# Editing a nanobody against a nucleotidyltransferase domain-containing protein

The target was a nucleotidyltransferase domain-containing protein from Bacillota.

Target sequence: MIYTIEQIKDKCRKVFDKQNFIKEAYLFGSYARGEATEKSDIDFMIVLNRTVGLEFFGLYHFLQEEFGKNVDVISEKEAYEIMPKSIEKDKVKVY

Starting nanobody, numbered sequentially: QVQLVETGGGLVQAGGSLRLSCAASGRTFSDYYMAWFRQAPGTEREFVALIDGDGGTLYADSVKGRFVISRDNDKNMAYLQMNSLKSEDTAIYYCGAVEANRGTLKGPNFGIDYWGQGTQVTVSS

Predicted starting complex, target first:
Amino acid sequence: MIYTIEQIKDKCRKVFDKQNFIKEAYLFGSYARGEATEKSDIDFMIVLNRTVGLEFFGLYHFLQEEFGKNVDVISEKEAYEIMPKSIEKDKVKVY
Amino acid sequence: QVQLVETGGGLVQAGGSLRLSCAASGRTFSDYYMAWFRQAPGTEREFVALIDGDGGTLYADSVKGRFVISRDNDKNMAYLQMNSLKSEDTAIYYCGAVEANRGTLKGPNFGIDYWGQGTQVTVSS
Repeated sequence: MIYTIEQIKDKCRKVFDKQNFIKEAYLFGSYARGEATEKSDIDFMIVLNRTVGLEFFGLYHFLQEEFGKNVDVISEKEAYEIMPKSIEKDKVKVY
Repeated sequence: QVQLVETGGGLVQAGGSLRLSCAASGRTFSDYYMAWFRQAPGTEREFVALIDGDGGTLYADSVKGRFVISRDNDKNMAYLQMNSLKSEDTAIYYCGAVEANRGTLKGPNFGIDYWGQGTQVTVSS
């Protein structure tokens, strides 16, 4: 299944609105570039408003349940440490 | 390197209880979050519960209120107390370990670094 960006925004809002640590969220990877296939993971970059630990694992779990497919979740800090130019080029705000 | 061995599975009637144990060997146990997953025939491996190094817990909605994850860092053990068992809890239960300082989660199974071989739990009606 390939979700549209609008479907992703609607579905991720159901998850993110229940969390108190999410400031913003972005897509990156194939979904952000409009190149997603049926096998593509949905790649999220999360902008946190506080330090989290276990809640980050919870977010990952809840997103996978909501979308019924694999997701990848990375914090904004780590995303910019690993792939700053790719994130700036490709990111698409969804929350 | 961490090795994990699950015990405590078996046959139990619906409404009954079982306690699963996971013995960990190798590196410092307290550096890992410990998890239980399960897999029924014909399905993908499903998250059940996770416990951090300090005793904080996370549960799947399907088991919340019935299952209790715990750990004993002195004995390098993790446990899953399963109460009010239902037939849909029938599965192979796997213990997993993931490094506590992860800020990136990828893949279908929380990016778990190490898995046990699993123990069968069968809940009869």

All structures and binding outcomes here were computed, not measured.

## CDR2 and the neighbouring loops

The first step made Leu50His and Thr57Pro in the binder's CDR2. The starting design could not be placed reliably on the target, so neither old residue had known contacts. Carrying these edits, the binder was predicted to attach less firmly. Its position stayed uncertain, and both edits were dropped.

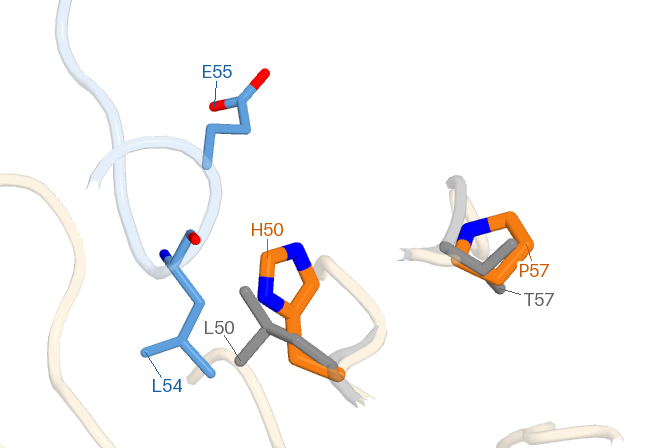
Leu50His and Thr57Pro near target Leu54 and Glu55, with the old binder laid onto the new pose, old side chains gray, new ones orange and target residues blue. These views use one predicted model apiece and draw its polar contacts as dashes; a bond that most other predictions lack is treated as absent in the text.

The next step combined Leu50His with Tyr33Ile in CDR1 and Phe110Tyr in CDR3, also positions without known partners. The modelled interaction was weaker than that of the best design so far, still the starting nanobody. Leu50His had now appeared in two losses, though never alone.

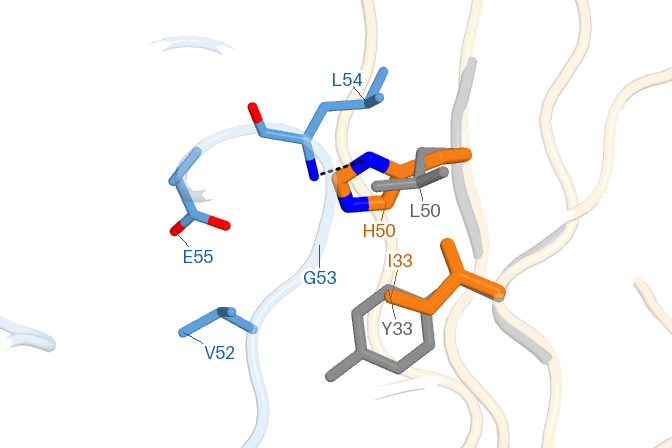
Leu50His and Tyr33Ile near target Val52, Gly53, Leu54 and Glu55, with the old binder overlaid on the new pose.

Gly103Ile and Leu105Asp changed two CDR3 residues whose contacts were unknown. The modelled complex suggested that they loosened binding. No dependable pose emerged, but losing a flexible glycine or replacing a hydrophobic side chain with a charged one could each have been costly.

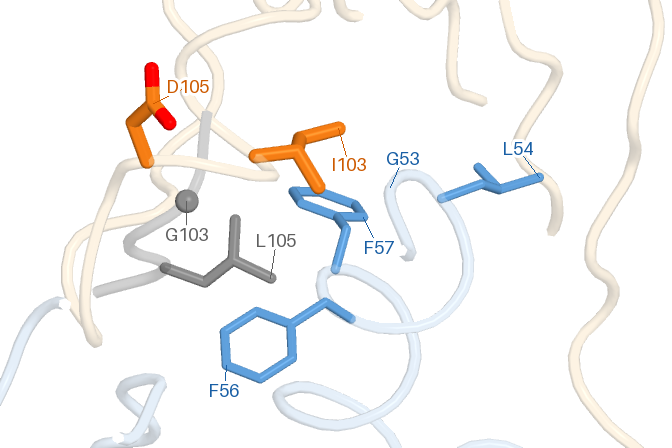
Leu105Asp and Gly103Ile near target Gly53, Leu54, Phe56 and Phe57, with the old binder overlaid on the new pose.

Asp52Asn removed a charge from CDR2 while Gly107Asp added one to CDR3, again with no established contacts to lose. This complex was predicted to hold together less tightly than the starting one. Its geometry was too uncertain to show why.

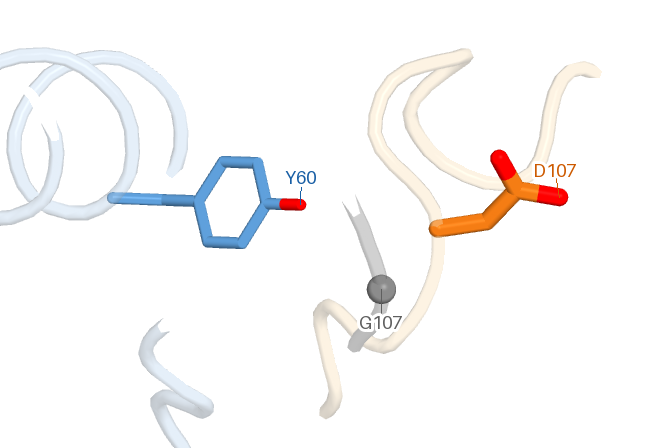
Gly107Asp beside target Tyr60.

Leu50Met and Phe110Asn came next, one retaining hydrophobic character and the other exchanging a ring of unknown role for a small amide. Per the model, binding moved neither clearly up nor down, and the starting design was retained. With neither version convincingly docked, the tie said little about what these positions needed.

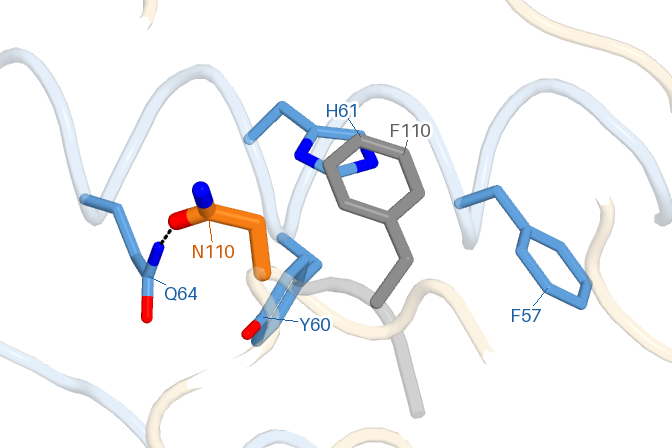
Phe110Asn near target Phe57, Tyr60, His61 and Gln64.

Asp52Tyr and Gly56Val enlarged two binder residues in CDR2, neither with an assigned partner. The variant lost predicted affinity and remained poorly placed. Valine allows fewer backbone shapes than glycine and may have strained the loop.

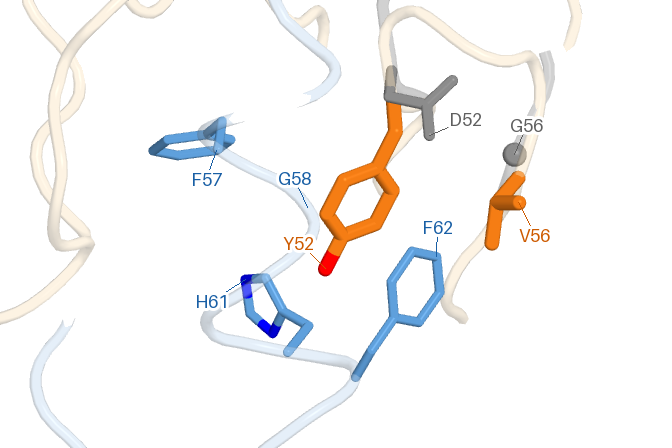
Asp52Tyr and Gly56Val near target Phe57, Gly58, His61 and Phe62, with the old binder overlaid on the new pose.

## The CDR3 loop, alone and with CDR2

Gly103Leu and Pro108Arg replaced a flexible and a rigid CDR3 residue, both lacking defined contacts. With these edits, the binder was expected to attach less firmly. No contacts could be trusted, but both bulky replacements of Gly103 had now accompanied losses, perhaps because the loop needed glycine there.

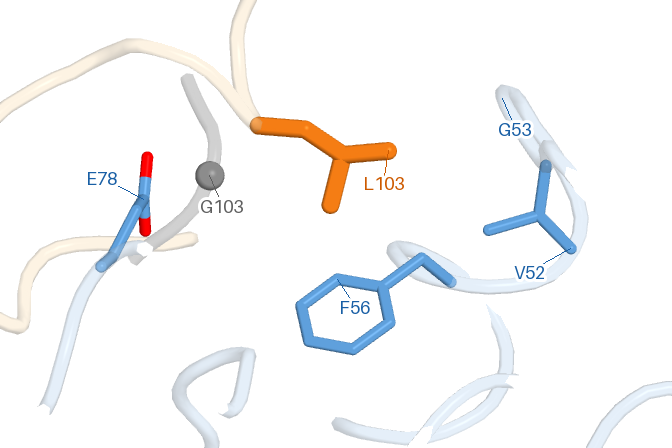
Gly103Leu near target Val52, Gly53, Phe56 and Glu78.

The following step made Asp52Glu and Leu58Asp in CDR2 and Lys106Arg in CDR3, where the old partners were likewise unknown. The computed interaction was weaker than that of the best design so far. The pose remained unresolved; Leu58Asp was the sharpest chemical change, but its effect was not isolated.

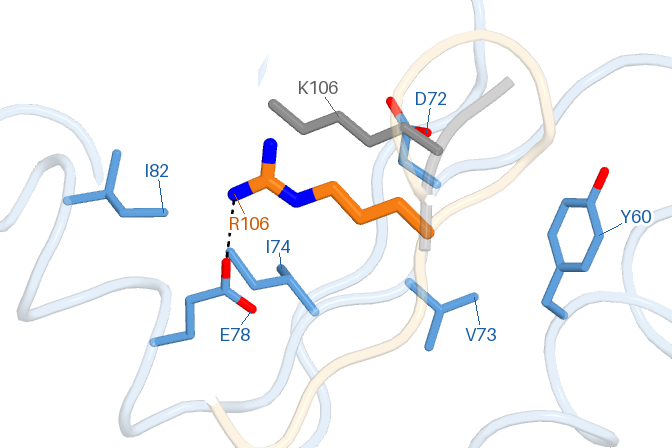
Lys106Arg near target Tyr60, Asp72, Val73, Ile74, Glu78 and Ile82.

Asp52Pro was then paired with Phe110Tyr, restricting the CDR2 backbone and adding a hydroxyl to a CDR3 ring, neither at a known contact. The model suggested looser binding and offered no reliable pose. Four different replacements of Asp52 had now been rejected, each alongside other edits.

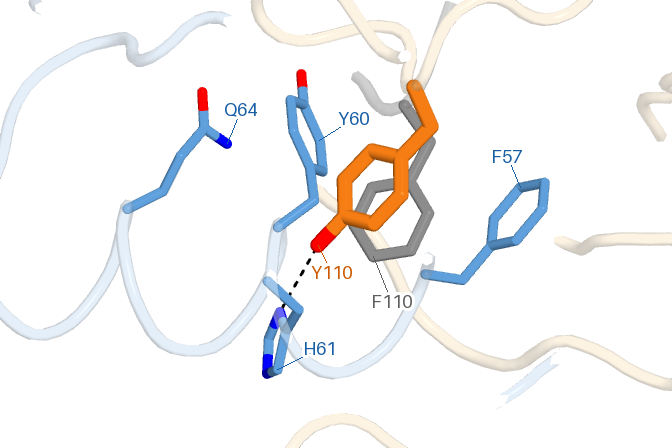
Phe110Tyr near target Phe57, Tyr60, His61 and Gln64.

Gly56Leu, Leu58Val and Lys106Val put aliphatic side chains at three binder positions with no mapped contacts. The resulting complex was predicted to be less tight than the starting one. Its pose was again doubtful, and extra hydrophobicity in itself appeared insufficient.

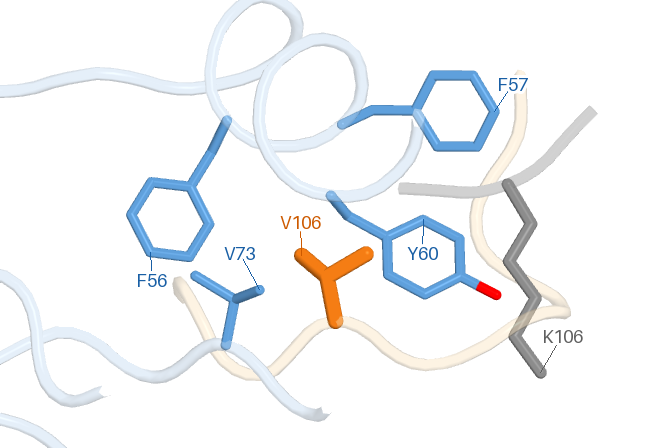
Lys106Val near target Phe56, Phe57, Tyr60 and Val73, with the old binder overlaid on the new pose.

Pro108Asn, Asn109Phe and Phe110Trp rewrote three consecutive CDR3 residues whose partners were undetermined. Per the model, binding moved downward. No credible interface appeared, so the loss could not be assigned to either new ring or to the missing proline.

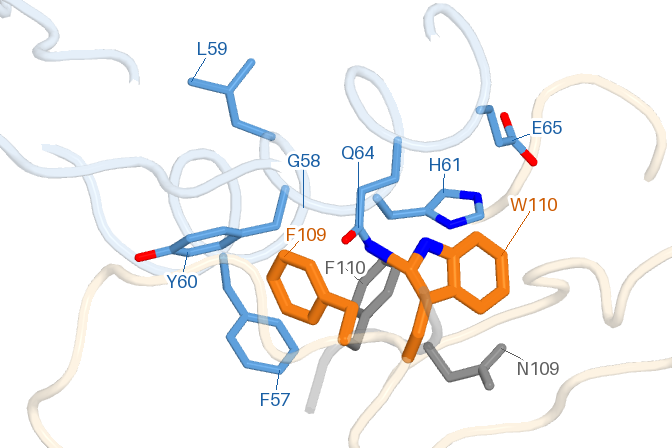
Phe110Trp and Asn109Phe near target Phe57 through His61, Gln64 and Glu65, with the old binder overlaid on the new pose.

Gly56Leu and Gly107Asp returned, now with Pro108Thr, still without known contacts for the old residues. This variant lost predicted affinity and could not be docked with confidence. Removing two glycines and a proline may have disturbed the loops' preferred shapes.

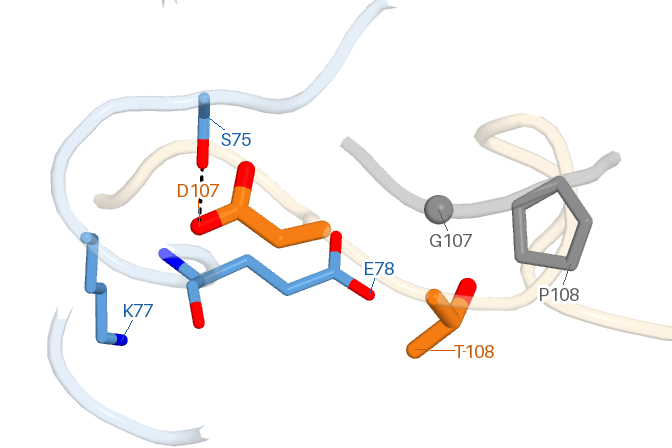
Gly107Asp and Pro108Thr near target Ser75, Lys77 and Glu78, with the old binder overlaid on the new pose.

## Aromatic and aliphatic side chains of CDR1 and CDR3

Tyr33Phe, Thr104Ile and Phe110Trp removed two hydroxyls and enlarged a ring, at positions with no settled contacts. Carrying all three, the binder was predicted to attach more firmly, and it became the best design so far.

It also took up a defined pose. Binder Phe33 lay against target Gly53, Leu54 and Phe57; Ile104 met target Ile74 and Glu78; and Trp110 rested on target Phe57, Tyr60 and His61. Nonpolar side chains plausibly suited this largely hydrophobic surface. No single edit could take the credit, and Phe110Trp had earlier been part of a loss.

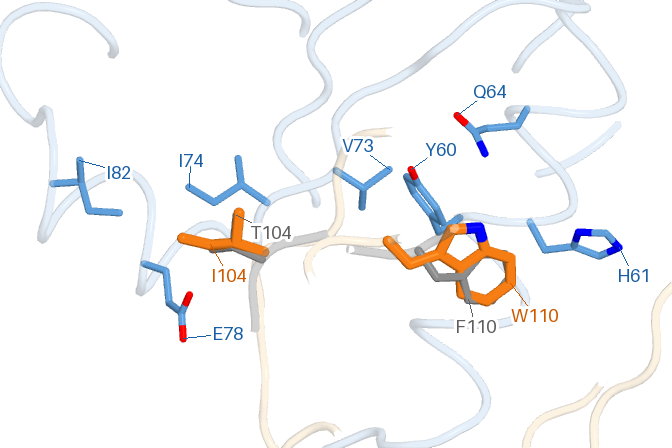
Thr104Ile and Phe110Trp near target Tyr60, His61, Gln64, Val73, Ile74, Glu78 and Ile82.

On this new background, Ile104Val shortened the side chain touching target Ile74 and Glu78, while Trp110His shrank the ring covering target Phe57, Tyr60 and His61. The predicted interaction was far weaker than that of the best design so far, and the defined pose disappeared. Reduced nonpolar coverage at either site or both was a likely cause. Ile104 and Trp110 were kept.

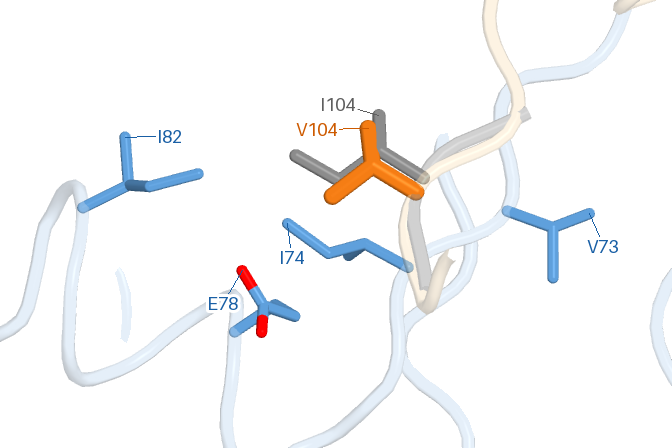
Ile104Val near target Val73, Ile74, Glu78 and Ile82.

## The target's helix and strand, and nearby loop positions

The next step made Asp52Asn, Ala100Val and Leu105Tyr. Binder Asp52 had only grazed target Leu54, and Ala100 had brushed target Gly53 and Phe57. Leu105 had nestled against the target's helical Phe56, Phe57 and Tyr60, while its backbone hydrogen-bonded to that of Val73 in a target strand.

The modelled complex suggested that these edits greatly loosened binding. The pose was lost and all three were discarded. Tyrosine may have fitted poorly where leucine had sat, disturbing the backbone pairing, although the other edits could have contributed.

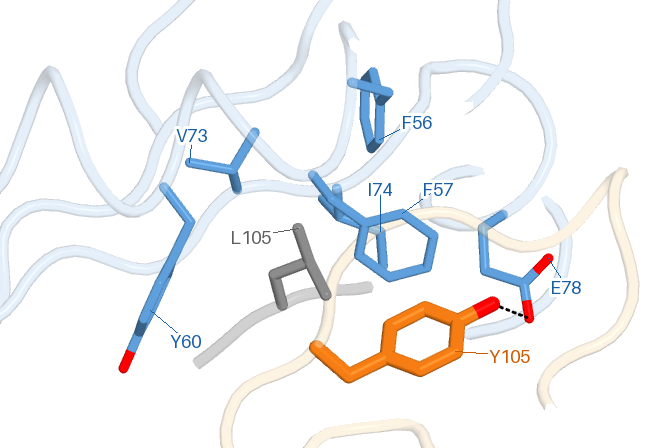
Leu105Tyr near target Phe56, Phe57, Tyr60, Val73, Ile74 and Glu78.

Asp54Glu lengthened an acidic side chain in the binder's CDR2, and Asn109Gly removed a side chain from CDR3. Neither old residue had touched the target consistently. The complex was predicted to bind far more tightly than the best design so far, and both edits were kept. The new residues made no lasting target contacts either, so contacts did not explain the gain. Glycine may have eased CDR3 into its bound shape, but the edits were never separated.

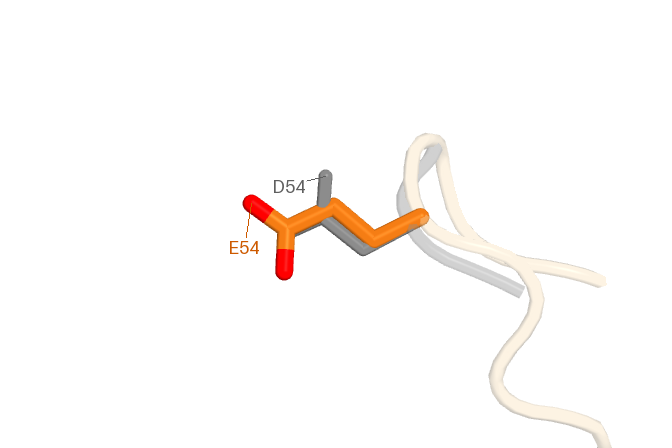
Asp54Glu in the binder, with no target residue close enough to draw.

## The complete interface

The best design overall carried Tyr33Phe, Asp54Glu, Thr104Ile, Asn109Gly and Phe110Trp. Its predicted binding was far better than the starting nanobody's, with moderate confidence in the interface.

Final sequence: QVQLVETGGGLVQAGGSLRLSCAASGRTFSDYFMAWFRQAPGTEREFVALIDGEGGTLYADSVKGRFVISRDNDKNMAYLQMNSLKSEDTAIYYCGAVEANRGILKGPGWGIDYWGQGTQVTVSS

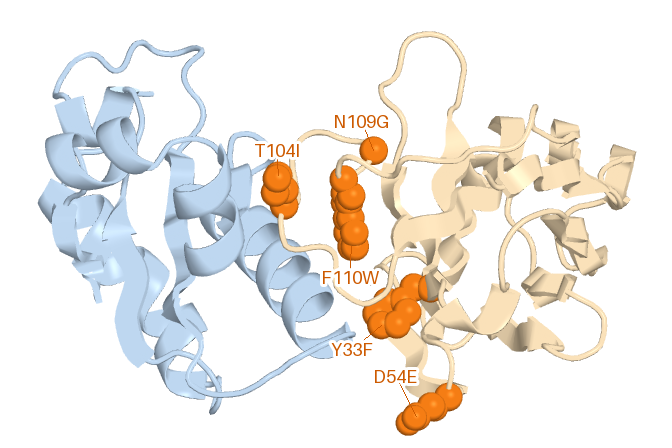
The final complex, with the target pale blue, the binder pale orange and side chains that differ from the start as orange spheres.

The predictions favored hydrophobic coverage of the target's helical face around Phe57, which was touched by binder Phe33, Leu50, Leu58, Val98, Leu105 and Trp110. They favored a large aromatic at 110, where tryptophan also hydrogen-bonded to target Gln64, along with phenylalanine at 33 and leucine at 105. Framework Phe47 added packing against target His61.

Along the target's strand, the model favored isoleucine at binder 104 and backbone pairing of binder Gly103 with target Ser75 and binder Leu105 with target Val73. The backbone of binder Gly107 hydrogen-bonded to target Tyr60, and binder Lys106 lay against target Asp72. Framework Glu44 formed a salt bridge with target Lys69, whereas binder Asp61 sat near the like-charged target Glu65, an untested possible weakness.

Because edits always came in groups, these preferences remained tentative. The predictions favored Glu54 with Gly109 outside the direct contacts, and retaining the binder's Asp52 and its glycines at 56, 103 and 107. They argued against shrinking 104 and 110 together, and against putting a charge or a bulky ring in place of Leu105.